The target is the sporulation protein YabP from Eubacteriales, possibly a single domain of it.

Target sequence: MKNEEYRRMDLAPHNVILENREHLSVSGVSEVISFDENQVSLVTSMGILTVGGQQLHVEKLNLEVGEIAIAGQIEAMVYEEDQLRRRGFWSRLF

Starting minibinder sequence: DEKVKEFVELFKYLYENVKNKRAAKNILISELRYEGFDEEIAEEIRRELGEDYEEELREVIKELRQ

Every structure and outcome here is computed, so "higher" and "lower" refer to predicted interfaces and never to measured affinities.

Round 1 puts alanine in place of Phe7, in the binder's first helix, and the variant ranks lower than the starting design. The model cannot place either sequence on the target with confidence, so no contact explains the drop. The starting design remains the current lead.

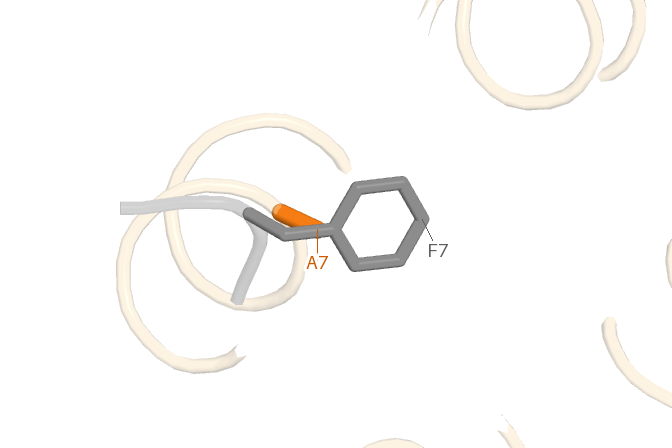
Alanine in place of binder Phe7, with the old side chain gray and the new one orange; target residues, blue in these close-ups, are too distant to be drawn here. Dashes in these pictures mark polar contacts in a single prediction; a bond that most other predictions lack is treated as absent in the text.

Round 2 tries glycine in place of Asn26, in the second helix, and predicted affinity is higher. The binder now has a defined position on the target, with Gly26 just brushing the target's Phe35. Glycine has no side chain, so it may let the helix approach this strand more closely than asparagine allows. This variant becomes the current lead.

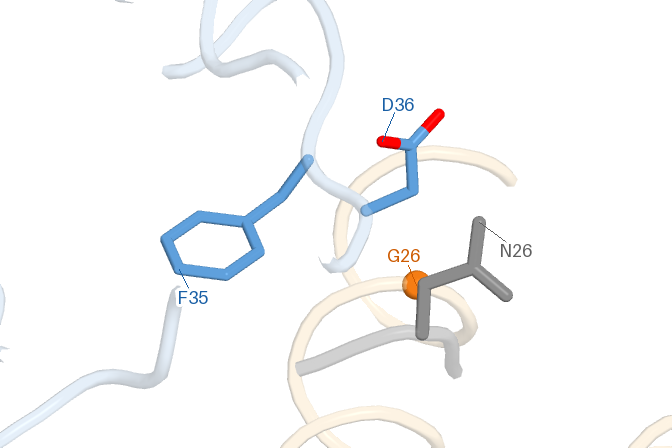
Glycine in place of binder Asn26, near target Phe35 and Asp36.

In round 3, phenylalanine in place of Ala23 scores far below the current lead. The small methyl group of Ala23, on the second helix, rests against the target's Val32 and Ser34. With an aromatic ring there, the model loses any reliable placement, which suggests that the space is too tight for it.

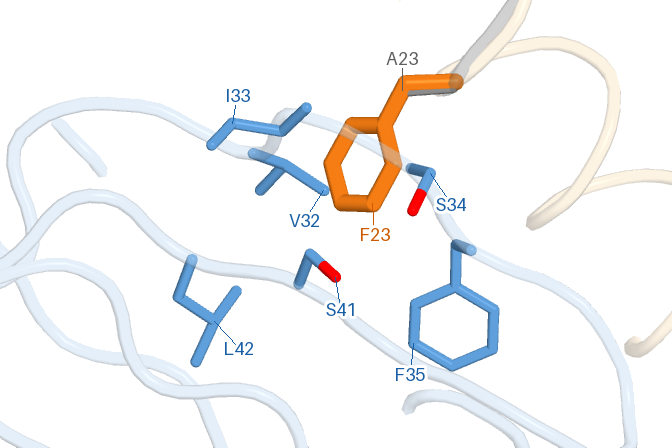
Phenylalanine in place of binder Ala23, overlaid on the earlier design's pose, with target residues including Val32, Ser34 and Phe35.

With arginine in place of Gly26 in round 4, the modelled interface deteriorates sharply. The light contact with the target's Phe35 gives way to an uncertain docking position. A long, charged side chain probably interferes with the close approach that glycine permits.

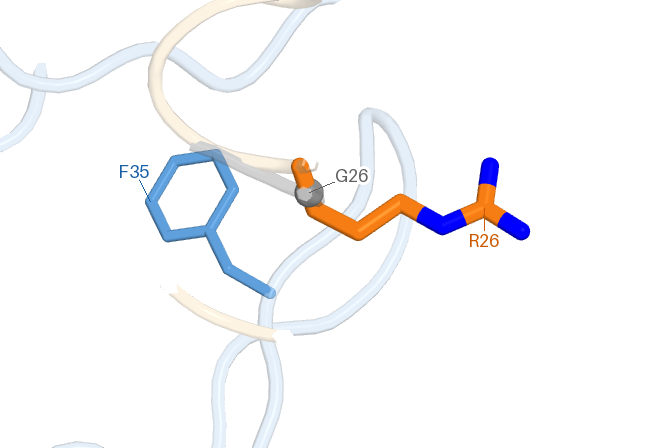
Arginine in place of binder Gly26, beside target Phe35.

Round 5 introduces tryptophan in place of Ser30, and the design ranks far lower. Ser30, on the second helix, lies against the target's Phe35 and His57 and forms a hydrogen bond to the backbone of its Glu37. The tryptophan variant cannot be docked reliably, most likely because the large ring crowds a site that serine already fills.

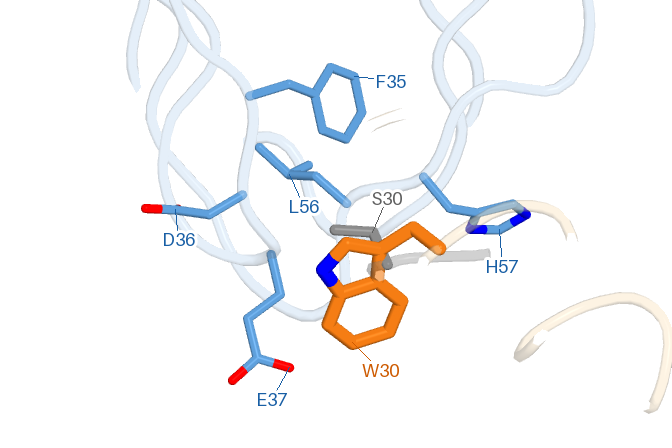
Tryptophan in place of binder Ser30, among target Phe35, Glu37 and His57.

Alanine in place of Val18, in round 6, leaves the ranking essentially unchanged. This loop valine only grazes the target's Val32, Leu61 and Leu63, and alanine still just reaches Leu63. Meanwhile the binder's Tyr13 gains contact with target Leu63, and its Leu14 with target Leu61, perhaps offsetting a small loss. The current lead keeps valine.

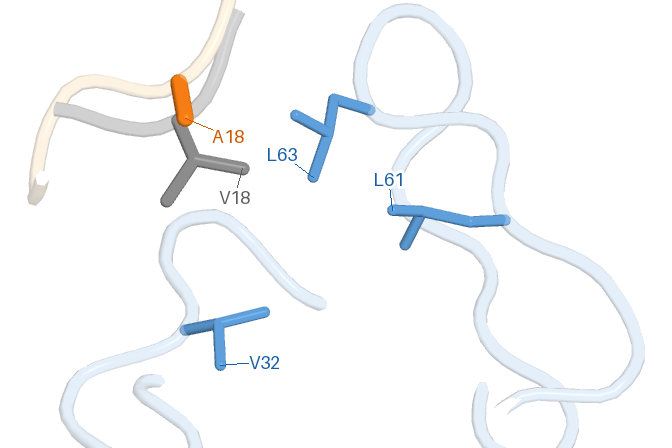
Alanine in place of binder Val18, near target Val32, Leu61 and Leu63.

Round 7 places glutamate in place of Tyr13, making the design less likely to bind, by the model. From the first helix, tyrosine leans on the target's Leu61 and hydrogen-bonds to the backbone of its Leu63. Glutamate leaves the placement uncertain, and a charged carboxylate is plausibly a poor replacement for a ring beside leucine.

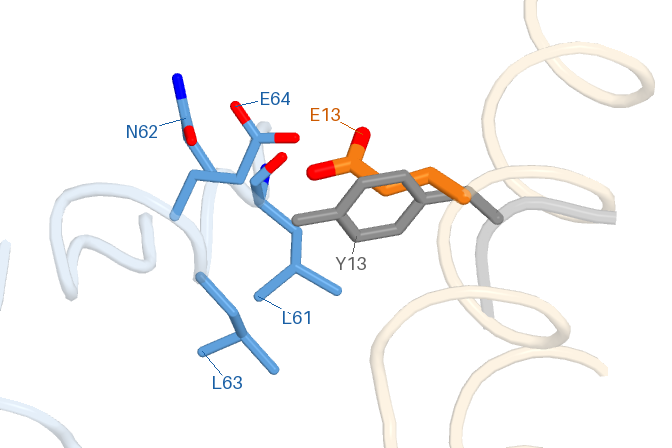
Glutamate in place of binder Tyr13, with target Leu61 through Glu64.

In round 8, glutamine in place of Tyr13 also scores below the current lead. Again the model finds no dependable arrangement to replace the one in which tyrosine meets the target's Leu61 and Leu63. Since glutamine is neutral, charge alone cannot account for both results, and the missing aromatic ring is the likelier common cause.

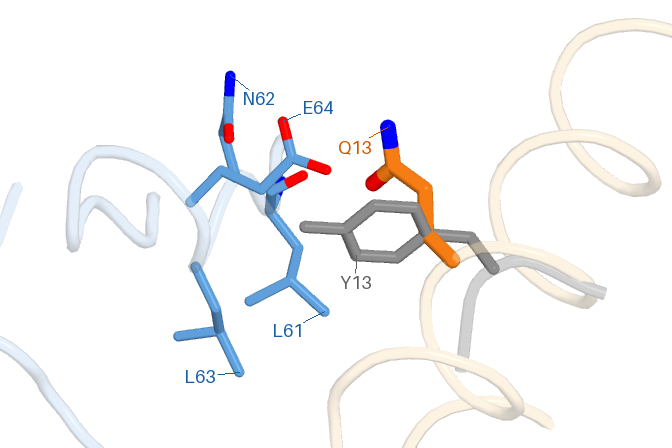
Glutamine in place of binder Tyr13, with target Leu61 through Glu64.

Round 9 brings asparagine in place of Glu31, on the second helix, and the modelled interface improves greatly. Glutamate makes only glancing contact with the target's His57 and Val58, whereas asparagine sits against Val58 and hydrogen-bonds to its backbone. The exposed edge of a strand offers backbone partners, and a short, neutral amide seems well suited to meet them. Although the binder's Ser30 loses contact with target His57, the variant becomes the current lead, carrying Gly26 and Asn31.

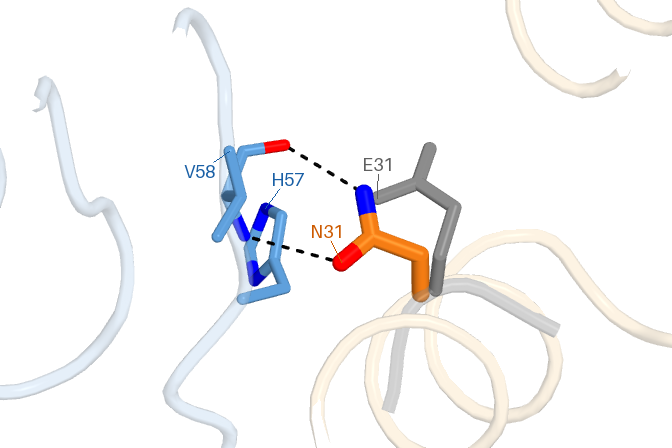
Asparagine in place of binder Glu31, beside target His57 and Val58.

For round 10, the substitution is alanine in place of Gly26, and predicted affinity is much lower. Alanine makes fuller contact with the target's Phe35 than glycine does, yet more contact is no benefit here. Alanine usually stabilizes a helix relative to glycine, so the loss suggests that even a methyl group disturbs the fit.

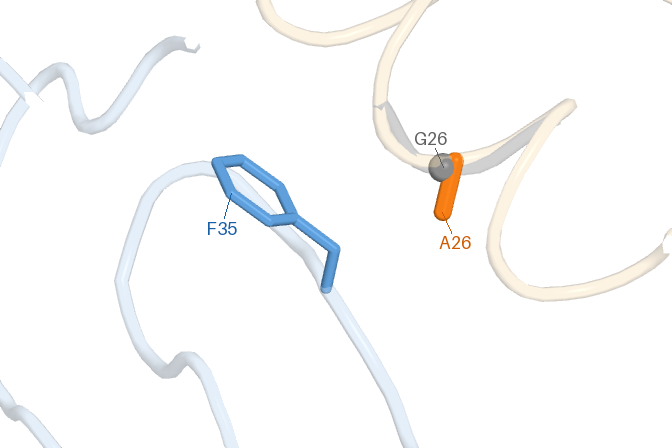
Alanine in place of binder Gly26, beside target Phe35.

Round 11 tests glycine in place of Ser30, which ranks far below the current lead. Serine's contact with the target's Phe35 and its hydrogen bond to the Glu37 backbone both disappear, leaving faint contacts with target Glu37, Leu56 and His57. The binder's Ala23 picks up target Ser34 without rescuing the design. Glycine may leave this site underfilled or loosen the helix.

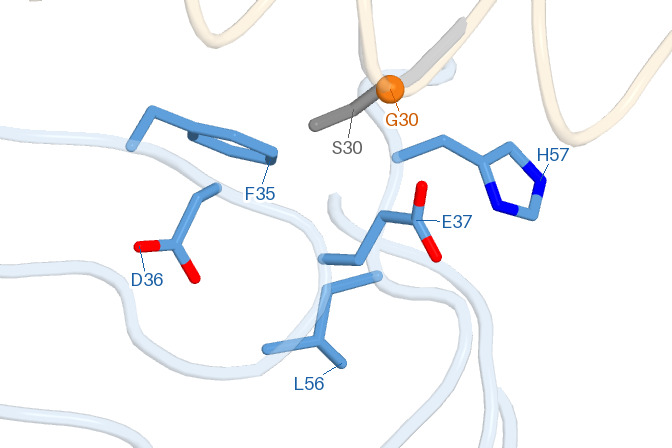
Glycine in place of binder Ser30, with target Phe35, Glu37, Leu56 and His57.

With isoleucine in place of Arg33 in round 12, the design scores about level with the current lead. Arginine, on the second helix, forms a salt bridge with the target's Glu37, while isoleucine simply rests against that residue. The charge pair appears dispensable, as salt bridges exposed to water often are. Arg33 stays.

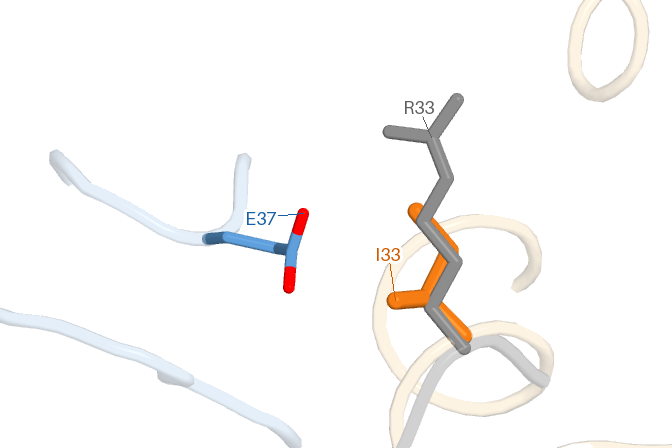
Isoleucine in place of binder Arg33, beside target Glu37.

Round 13 uses valine in place of Ile27, and predicted affinity hardly moves. Both branched, nonpolar side chains reach from the second helix to the target's Phe35 and Val58, and the binder's Ala23 gains contact with target Ser34. Valine evidently preserves enough of this hydrophobic contact, but offers no advantage, so Ile27 is retained.

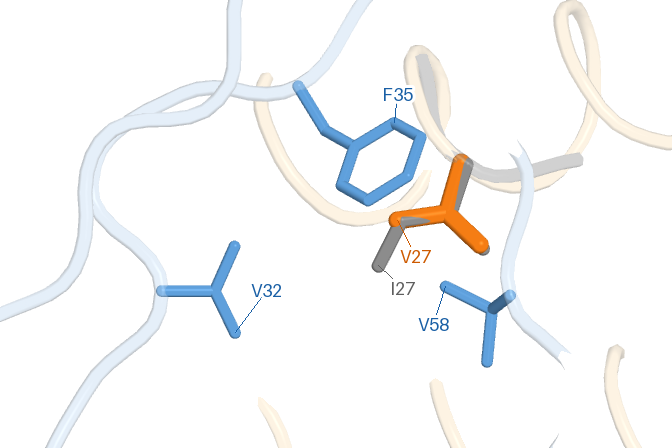
Valine in place of binder Ile27, among target Val32, Phe35 and Val58.

Methionine in place of Gly26, in round 14, ranks lower. It lies against the target's Phe35 and Asp36, and its neighbours shift: binder Ala23 trades target Val32 for Ser34, and binder Ser30 moves its hydrogen bond from the target's Glu37 backbone to that of Leu56. A side chain here seems to displace the helix. The penalty is milder than with alanine, so it does not simply follow size, and the contacts leave that difference unexplained.

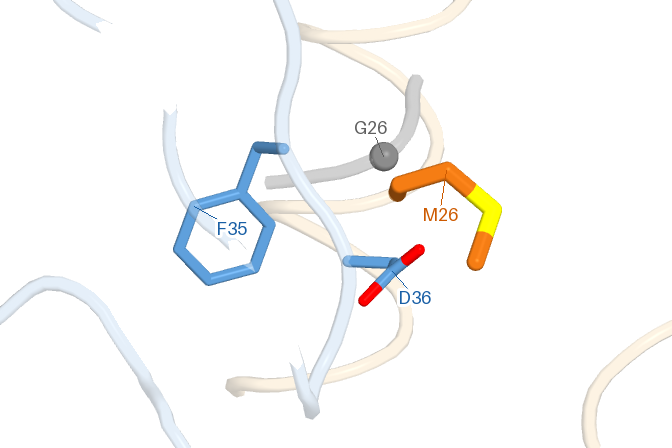
Methionine in place of binder Gly26, beside target Phe35 and Asp36.

In round 15, alanine in place of Ser30 makes no appreciable difference to the ranking. The hydrogen bond to the target's Glu37 backbone is gone, but alanine fits against both Phe35 and Glu37. Taken with the glycine and tryptophan results, this suggests that a small side chain matters more than the hydroxyl group. The current lead keeps serine.

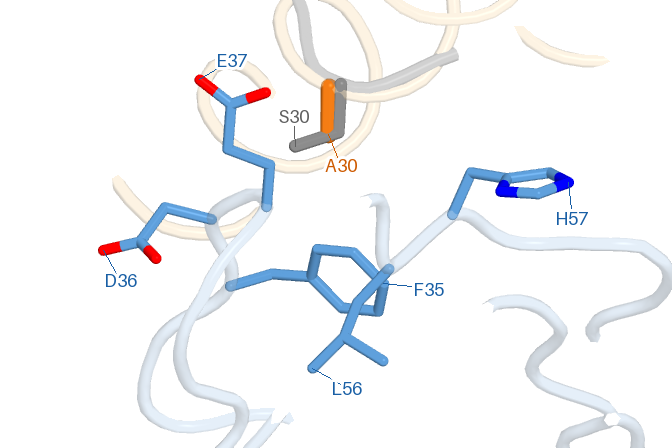
Alanine in place of binder Ser30, with target Phe35, Glu37 and His57.

Round 16 sets phenylalanine in place of Leu10, on the first helix, and the variant scores above the current lead. Leucine scarcely reaches the target's Val58, while the larger ring settles against it, and binder Ala23 gains contact with target Ser34. The ring probably fills spare room beside a nonpolar side chain. Phe10 joins Gly26 and Asn31 in the current lead.

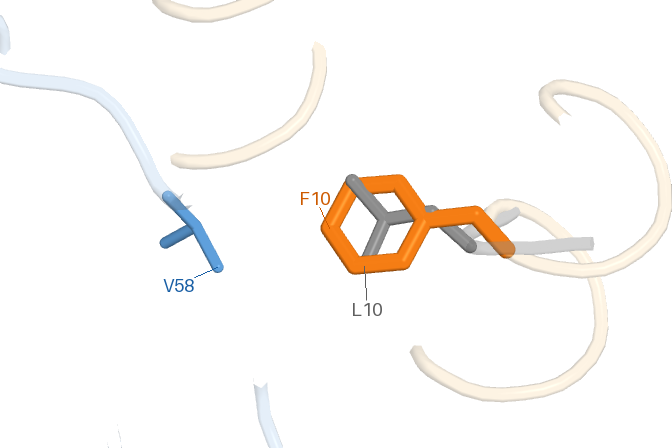
Phenylalanine in place of binder Leu10, beside target Val58.

Lysine in place of Glu35, in round 17, gives much the same predicted affinity. Neither residue makes a consistent contact with the target from this spot on the second helix, which probably explains why reversing the charge matters so little. Glu35 is kept.

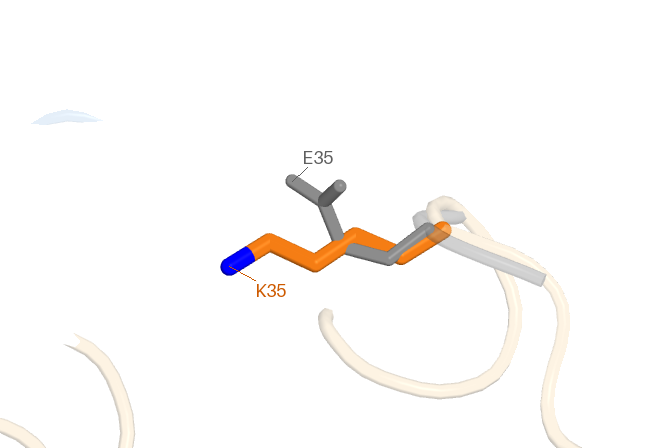
Lysine in place of binder Glu35, with no target residue near enough to be drawn.

Round 18 returns to glutamine in place of Tyr13, now in the current lead with Phe10 and Asn31, and the modelled interface deteriorates severely. Here tyrosine rests on the target's Leu61 and hydrogen-bonds to both the Leu63 backbone and Glu64. Glutamine instead bonds to the Leu61 backbone, and the salt bridge between binder Arg33 and target Glu37 is lost. The gains elsewhere apparently do not make up for removing a ring that combines nonpolar contact with a polar tip.

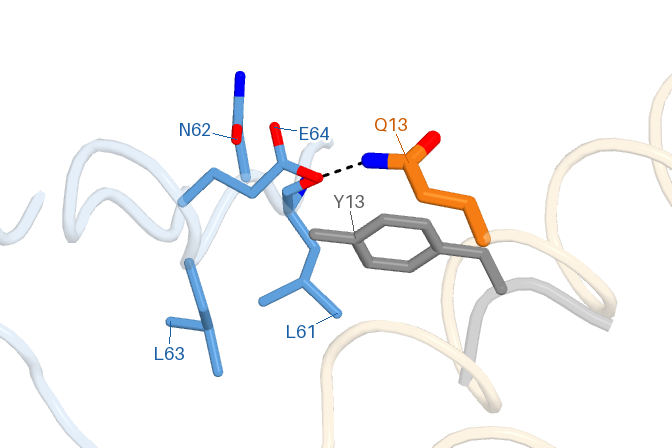
Glutamine in place of binder Tyr13 in the Phe10 design, with target Leu61 through Glu64.

Round 19 restores glutamate in place of Asn31, and the design is much less likely to bind, by the model. The snug contact and backbone hydrogen bond with the target's Val58 fade to slight contacts with His57 and Val58, while binder Ser30 regains target His57. This mirrors round 9 and supports the importance of asparagine even with Phe10 present.

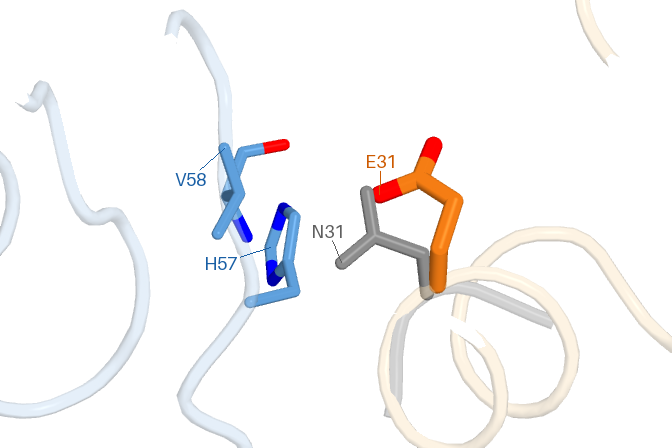
Glutamate in place of binder Asn31, beside target His57 and Val58.

The best design overall is the lead from round 16, with phenylalanine in place of Leu10, glycine in place of Asn26 and asparagine in place of Glu31. It ranks far higher than the starting design, and the model is confident in its interface.

Final sequence: DEKVKEFVEFFKYLYENVKNKRAAKGILISNLRYEGFDEEIAEEIRRELGEDYEEELREVIKELRQ

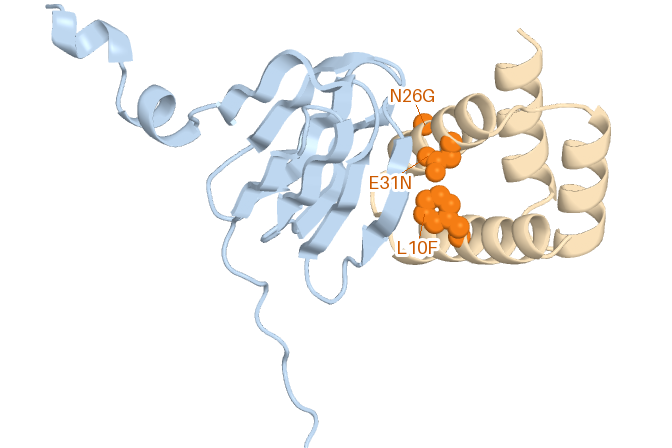
The final complex, with the target pale blue, the binder pale orange and the side chains that differ from the start shown as orange spheres.

Against YabP, the predictions favor a binder whose second helix lies close to the target strand running from Val32 to Phe35. That calls for small residues on the facing side: alanine at binder position 23, glycine at 26, and serine or alanine at 30. Bulk at 23 or 30, glycine at 30 and every side chain tried at 26 are disfavored.

Around the target's Val58, the predictions favor phenylalanine at binder position 10, isoleucine or valine at 27, and asparagine rather than glutamate at 31 to hydrogen-bond with the backbone. Toward the target's Leu61, Leu63 and Glu64, they favor tyrosine at position 13 over glutamate or glutamine. Binder positions 18, 33 and 35 tolerate the substitutions tried, while Phe7 is better kept than replaced by alanine, for reasons the contacts do not show. In the final model, binder Asn20 also hydrogen-bonds to the target's Ile33 backbone and binder Tyr34 rests against target His57, but their importance is untested.